Target, a MarR family DNA-binding transcriptional regulator from Alphaproteobacteria: MTSAASTPAYVLDEQIGFILRQVSQRHTTIFMTLMGEDLTPTQWAALAKLHQLGPLSQNLLGRHTAMDAATIKGVVDRLTKRGLTATSPDPDDGRRLLVALTPEGEAMVERCLPRAIAITEETLKELSAAERATLTALLQKML

Starting nanobody: DVQLQASGGGSVQAGGSLRLSCVASQNISGAPVVGWYRQVPGSQRERVALIYLGRISYAGSVEGRFTISRDNAKNSIYLQMNNLKPEDSAVYYCRADGDKDYWGQGTQVTVSS

The predicted pose of the binder on its target:
Amino acid sequence: MTSAASTPAYVLDEQIGFILRQVSQRHTTIFMTLMGEDLTPTQWAALAKLHQLGPLSQNLLGRHTAMDAATIKGVVDRLTKRGLTATSPDPDDGRRLLVALTPEGEAMVERCLPRAIAITEETLKELSAAERATLTALLQKML
Amino acid sequence: DVQLQASGGGSVQAGGSLRLSCVASQNISGAPVVGWYRQVPGSQRERVALIYLGRISYAGSVEGRFTISRDNAKNSIYLQMNNLKPEDSAVYYCRADGDKDYWGQGTQVTVSS
Repeated sequence: MTSAASTPAYVLDEQIGFILRQVSQRHTTIFMTLMGEDLTPTQWAALAKLHQLGPLSQNLLGRHTAMDAATIKGVVDRLTKRGLTATSPDPDDGRRLLVALTPEGEAMVERCLPRAIAITEETLKELSAAERATLTALLQKML
Repeated sequence: DVQLQASGGGSVQAGGSLRLSCVASQNISGAPVVGWYRQVPGSQRERVALIYLGRISYAGSVEGRFTISRDNAKNSIYLQMNNLKPEDSAVYYCRADGDKDYWGQGTQVTVSS
């Protein structure tokens, strides 16, 4: 009978997927504690991208925030209901929506940017500056 | 795919002017968003001047000094930059929104005091 020693040992606590899930959960907890304003990480990502790039088609906003079509639609619908974004049909393609921040949305992003910075600092607080640079580079390499 | 070619950057003294041009390889008259962005080292690329749905938007830091325009017949987008300041120094990128996101290669603007 082939022993377990001929198969590489599987230790769940050492698996990258398990570690990433736990780190992501810790980040989300920190985010929800520090951000306020009843914003989720995906809602914040959409607002921040619109603040950076200006108006985007809904599909491009999804690509810039790594959200599929159904997810970005739900996020935009919720942000628009709160008056933080506005959508307009593309006159050249009536099925394409252009999403932009409202003045209230611009103000929300600017008010929340210091909190977003604080979330990053708290998430990474156990890492030195060199370790943060290395972690970021390695994670980007994996994308 | 659409290719965007940016040009017109250079070095100027504070208070000077530059005109940036961006020429597309294909018709971009249907692009819902076109415009100019800029990036300094260590920062993300940020909006400067956009044309979208017949409206024009400027970053607050450039309002009154920069003017964006487009010439659909020439597939071109322009940025007239007047009264330049050292903090305007950056690589400037043009962009057009289409079936995907198209960016120019960038043109360096350097404003010395």

The target site joined a helix and loop (Lys49 to Ser57), helical Leu60, Arg63 and Glu106, and a hairpin bearing Asp90, Pro91, Asp92, Arg96, Leu98 and Ala100. Nanobody framework residues Tyr37, Gln44, Arg45, Arg47 and Trp103 lay against target His51 to Gly54, while CDR1 and CDR2 met target Pro55 and the hairpin. Numbering is sequential along each chain, including the nanobody. All complexes were modeled, and all binding outcomes are predictions rather than measurements.

The first candidate, Leu50Phe with Asp99Glu, was predicted to be neutral. In CDR2, Phe50 packed against target Gly54 and Pro55, which leucine had only grazed, while Glu99 in CDR3 found no steady partner. Contacts formed and broke elsewhere, and the starting nanobody remained the working design.

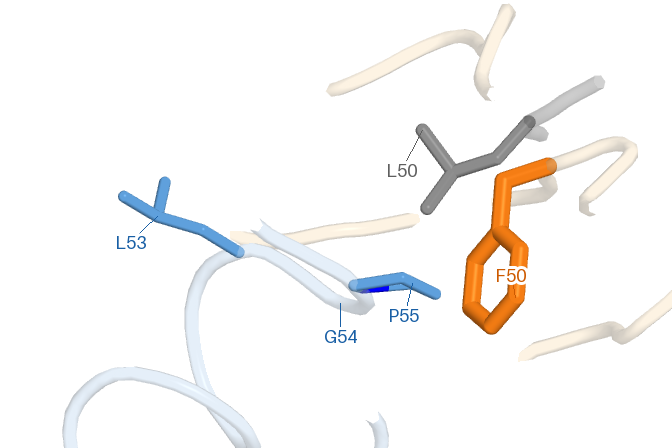
Leu50Phe near target Leu53, Gly54 and Pro55, with the old side chain gray, the new one orange and target residues blue. The close-ups each come from a single predicted structure, whose polar contacts are dashed; the text follows the consensus of the predictions, so the two can differ.

Arg95Leu with Asp99Glu gave a large predicted loss, with no reliable pose. Arg95, in CDR3, had lightly touched target Pro55, Leu56 and Leu60. Since Glu99 had appeared in a neutral candidate, losing the long, polar arginine was the likelier cause.

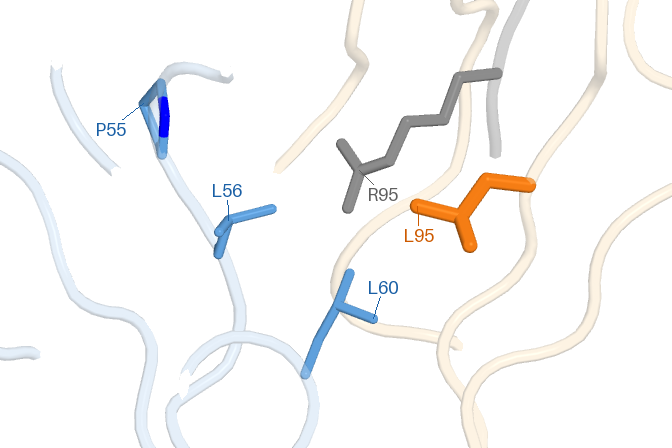
Arg95Leu near target Pro55, Leu56 and Leu60.

Predicted affinity was far lower with Asp97Phe. The CDR3 aspartate had skimmed target Leu56, Ser57 and Leu60. An aromatic ring might seem suited to those leucines, but no dependable complex emerged.

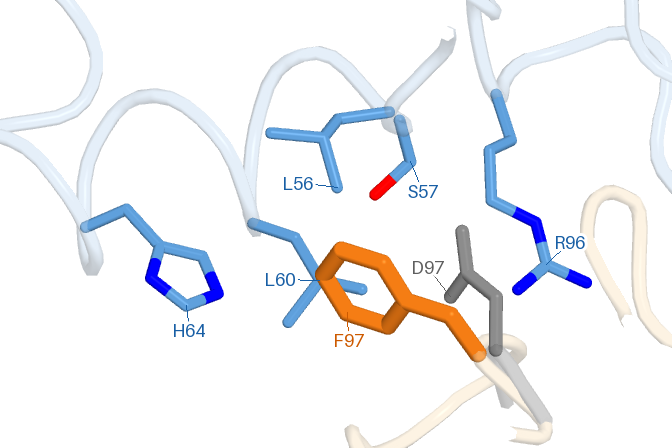
Asp97Phe laid onto the earlier pose, with target Leu56, Ser57 and Leu60.

Ser29Arg with Leu50Glu was predicted to be strongly deleterious, and its placement was uncertain. Ser29, in CDR1, had no regular partner. Glu50 would bring a carboxylate beside the nonpolar target Leu53 and Pro55, a plausible cost that was not tested alone.

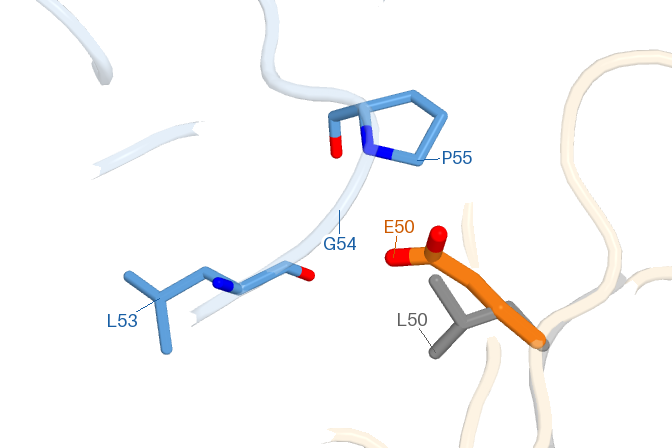
Leu50Glu laid onto the earlier pose, with target Leu53, Gly54 and Pro55.

Asp97His was predicted to bind more weakly. Histidine hydrogen-bonded to the backbone of target Pro55 and packed against target Leu56 and Leu60. However, binder Gly98 and Asp101 lost their bonds to target Arg96 and His64 as other bonds formed, suggesting that CDR3 had shifted unfavorably.

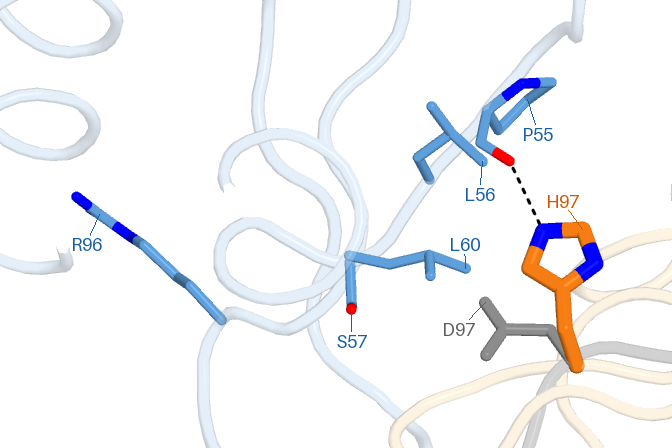
Asp97His near target Pro55, Leu56 and Leu60.

Pro32Ser, Asp99Gly and Lys100Asp together gave a predicted gain and became the working design. In CDR1, Ser32 hydrogen-bonded to target Asp90, where proline had only packed. The Gly99 backbone took over from Gly98 in bonding to target Arg96. Asp100 made little contact, but replaced a positive charge near the target's arginines. Binder Arg95 also bonded to the backbone of target Leu53. No single mutation could be credited.

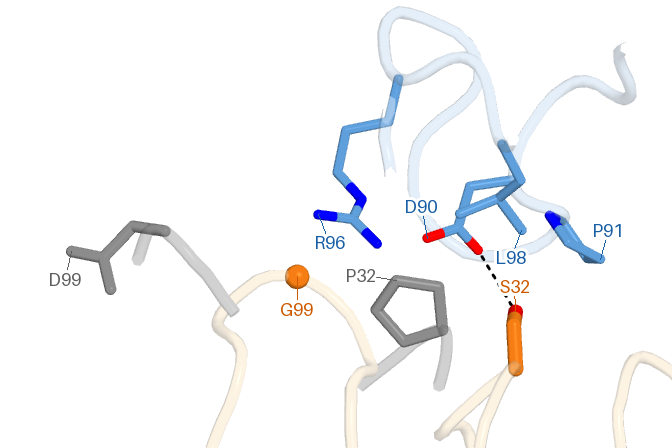
Pro32Ser and Asp99Gly near target Asp90, Pro91, Arg96 and Leu98.

The predicted effect of Ser32Tyr with Arg95Lys was strongly negative, leaving no credible pose. Ser32 had bonded to target Asp90, and Arg95 to the backbone of target Leu53 and Pro55. Tyrosine may have been too bulky, and lysine keeps the charge without arginine's broad array of hydrogen-bond donors.

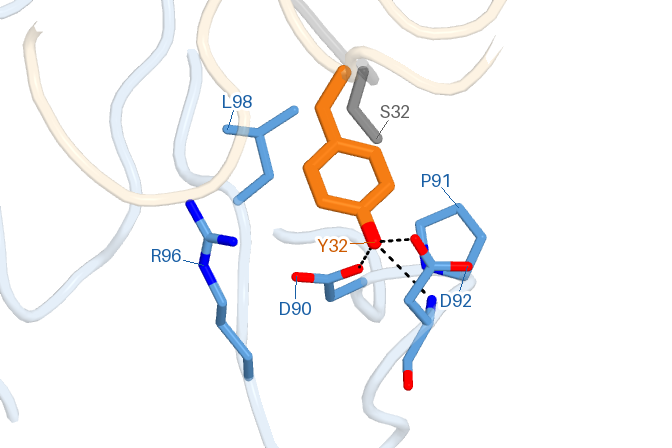
Ser32Tyr near target Asp90, Pro91 and Asp92.

Tyr52Phe brought a large predicted loss. The CDR2 tyrosine had packed against target Pro55, Leu98 and Ala100; phenylalanine no longer engaged Leu98. Binder Gly99 lost its bond to target Arg96, and binder Asp97 approached the like-charged target Asp90. These contacts did not show why the hydroxyl mattered.

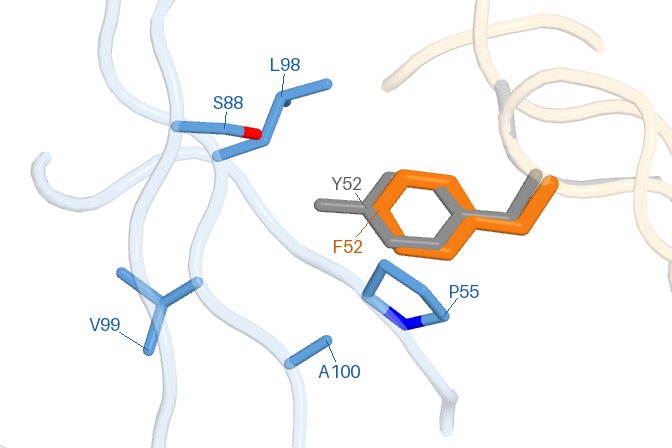
Tyr52Phe near target Pro55, Leu98 and Ala100.

Gly30Asn, Tyr52Met and Gly99Trp were predicted to bind far more weakly, with no settled arrangement. Gly30, in CDR1, had brushed target Asp92. Losing the ring at 52 or adding bulk at 99, next to target Arg96, could each have contributed.

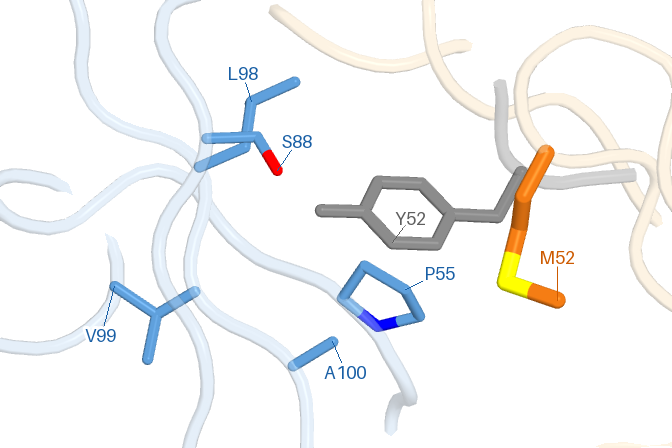
Tyr52Met laid onto the earlier pose, with target Pro55, Leu98 and Ala100.

For Tyr52Arg, Asp97Gly and Gly99Asn, predicted affinity was much lower and the pose unresolved. The mutations placed a charge at a largely nonpolar patch, removed Asp97's salt bridge to target Arg96, and altered the residue whose backbone bonded to that arginine. Their effects could not be separated.

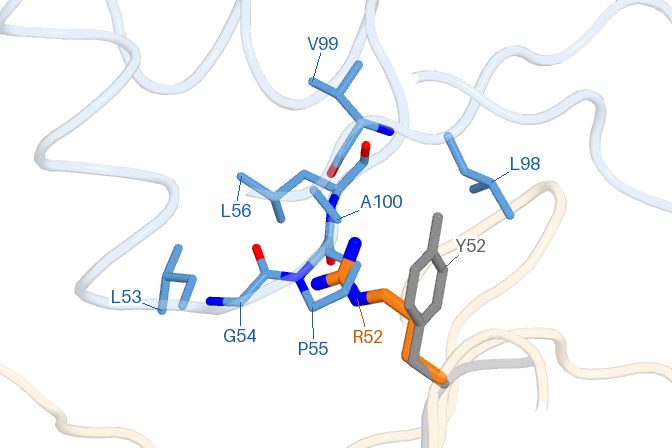
Tyr52Arg laid onto the earlier pose, with target Pro55, Leu98 and Ala100.

Ser32Val with Tyr52Gly was predicted to be strongly deleterious, and no trustworthy complex formed. Valine could not reproduce serine's bond to target Asp90, and glycine removed the whole side chain that had covered target Pro55, Leu98 and Ala100.

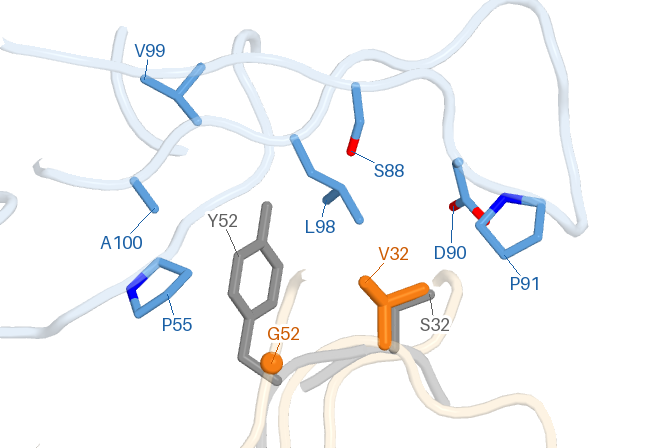
Tyr52Gly and Ser32Val near target Pro55, Asp90, Leu98 and Ala100.

Arg95Ile alone produced a large predicted loss, without a reliable pose. Isoleucine's side chain cannot donate hydrogen bonds, so arginine's links to the backbone of target Leu53 and Pro55 probably mattered.

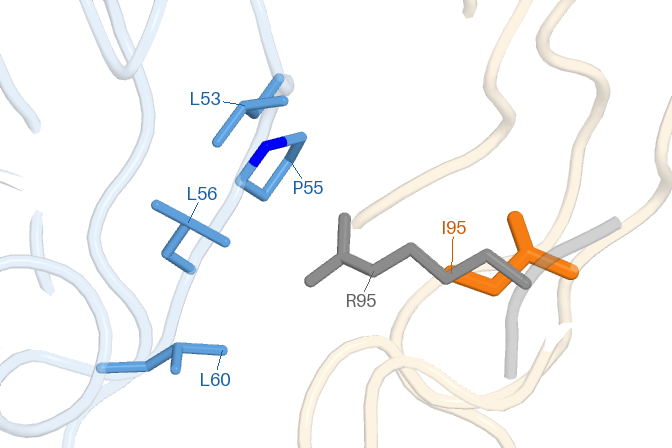
Arg95Ile near target Leu53, Pro55, Leu56 and Leu60.

The predicted effect of Gly99Pro was negative. The backbone at 99 bonded to target Arg63 instead of Arg96, and binder Asp100 gained a salt bridge to Arg63. Binder Arg95 lost its bond to target Leu53, perhaps because the rigid proline reshaped CDR3.

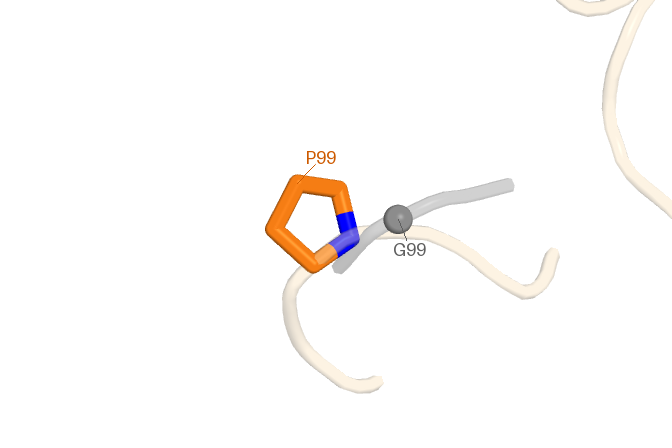
Gly99Pro, with the old binder laid onto the new pose and no target residue close enough to draw.

Arg95Trp was predicted to bind much more weakly and could not be placed with confidence. A rigid indole was apparently no substitute for a flexible guanidinium-tipped chain reaching the backbone of target Leu53 and Pro55.

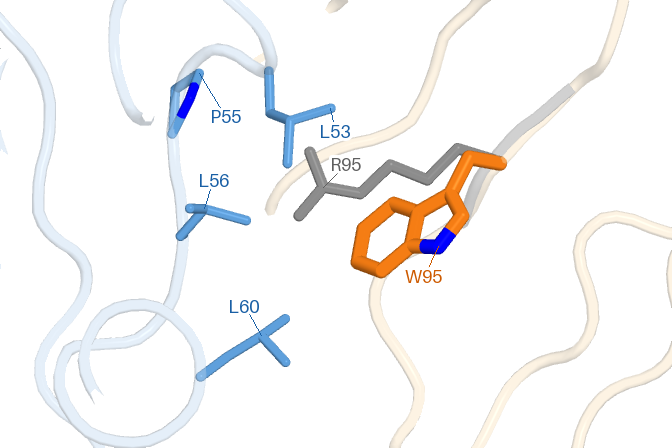
Arg95Trp laid onto the earlier pose, with target Leu53, Pro55, Leu56 and Leu60.

Gly98Lys was predicted to be beneficial and joined the working design. Glycine had only grazed target Asp90, whereas lysine extended from CDR3 to pack against target Asp92. Its positive charge may have suited this acidic loop, although no salt bridge appeared. The predicted gain came despite binder Asp97 moving close to target Asp90.

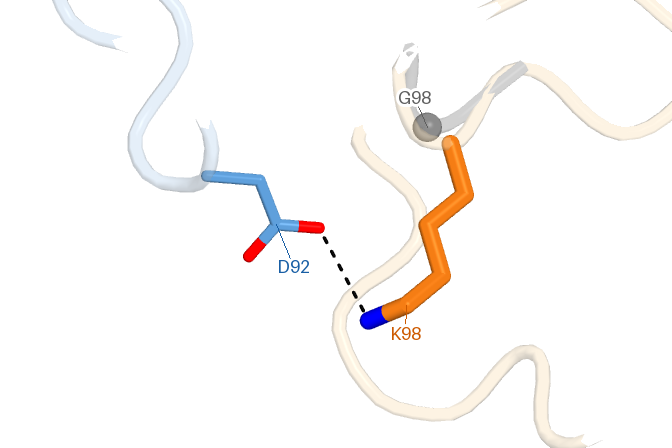
Gly98Lys beside target Asp92.

Predicted affinity was lower for Tyr52Phe with Gly99Glu. This time Phe52 kept tyrosine's packing on target Pro55, Leu98 and Ala100, and Glu99 kept the backbone bond to target Arg96. The contacts did not explain the loss, though the earlier Tyr52Phe result pointed toward the missing hydroxyl.

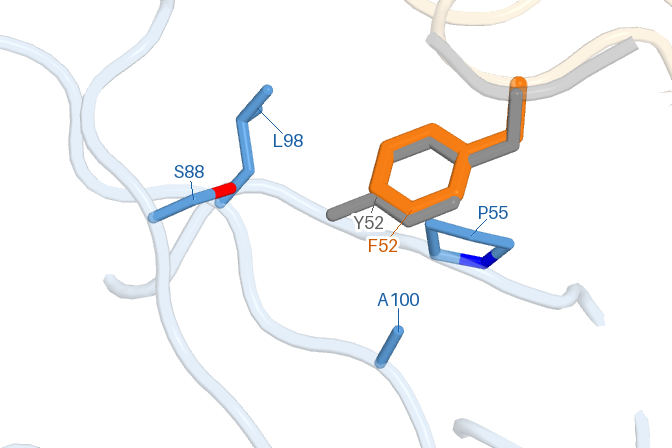
Tyr52Phe near target Pro55, Ser88, Leu98 and Ala100.

Gly99Phe gave a large predicted loss. The backbone bond to target Arg96 dwindled to a faint touch, binder Arg95 lost its bonds to target Leu53 and Pro55, and binder Tyr52 left target Ala100. New packing by binder Val33 and Leu53 apparently did not compensate.

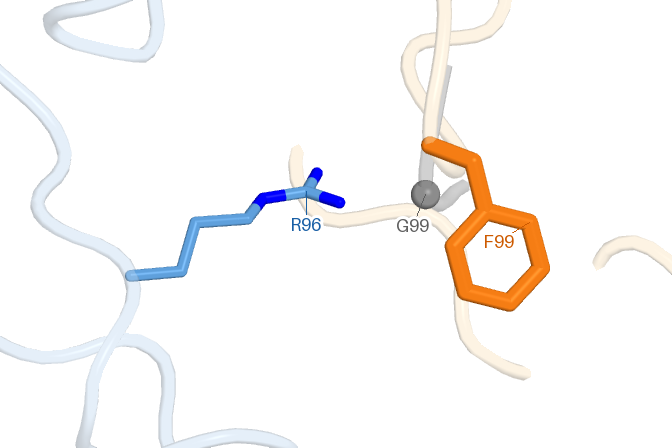
Gly99Phe beside target Arg96, with the old binder laid onto the new pose.

Gly30Ser with Ser32Val was predicted to bind more tightly and was carried forward. Ser30 hydrogen-bonded to target Asp92, which glycine had merely brushed, while Val32 traded serine's bond to target Asp90 for packing on target Leu98. Binder Leu53 also packed on Leu98, binder Asp100 formed a salt bridge with target Arg63, and the Asp97 charge repulsion disappeared. Neither mutation was isolated, but Val32's fit here suggested that Tyr52Gly had driven the loss in their earlier pairing.

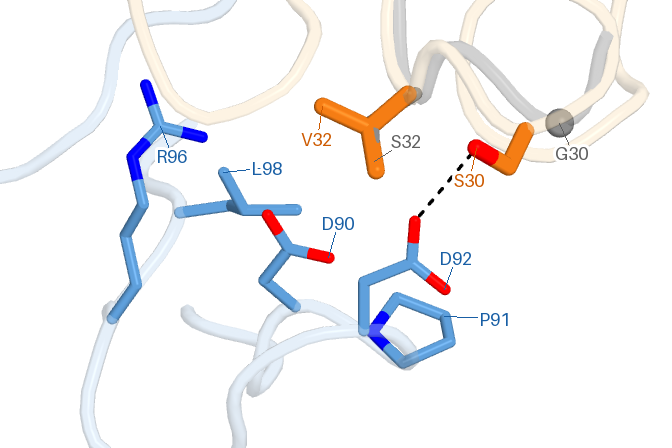
Ser32Val and Gly30Ser near target Asp90, Asp92 and Leu98.

This was the best design overall, carrying Gly30Ser, Pro32Val, Gly98Lys, Asp99Gly and Lys100Asp. Its predicted affinity was far higher than the starting nanobody's, and its interface was modeled with confidence.

Final nanobody: DVQLQASGGGSVQAGGSLRLSCVASQNISSAVVVGWYRQVPGSQRERVALIYLGRISYAGSVEGRFTISRDNAKNSIYLQMNNLKPEDSAVYYCRADKGDDYWGQGTQVTVSS

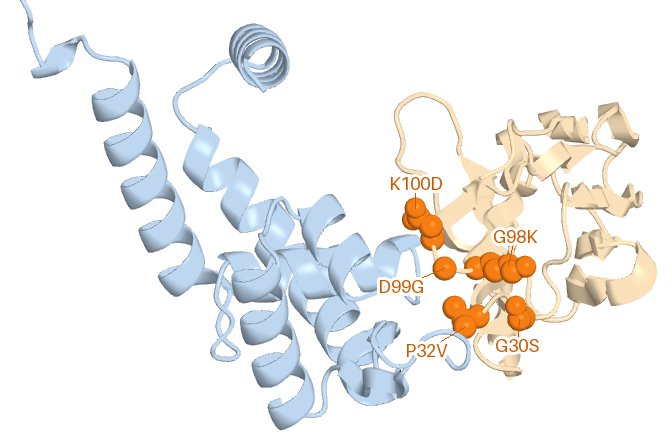
The final complex, with the target pale blue, the binder pale orange and side chains that differ from the start as orange spheres.

Against this target, the predictions favored a binder that hydrogen-bonded to the exposed backbone from His51 to Pro55, using Tyr37, Arg47 and Arg95. Binder Arg47 also paired with target Glu106, and Trp103 packed on target Leu53, though the framework was never varied. The nonpolar patch of target Pro55, Leu98 and Ala100 suited binder Tyr52, with Val32 and Leu53 adding cover over Leu98. Around it, the predictions favored polar complements: Ser30 and Lys98 toward the target's acidic Asp92 loop, and Asp97 and Asp100 opposite target Arg96 and Arg63, with Gly99 offering its backbone to Arg96.

The predictions argued against replacing binder Arg95 or Tyr52, since every candidate that did so, even conservatively, showed a predicted loss. They also disfavored aromatic rings at 97 and proline or bulky aromatics at 99, where new contacts, when they formed, came at the expense of existing ones.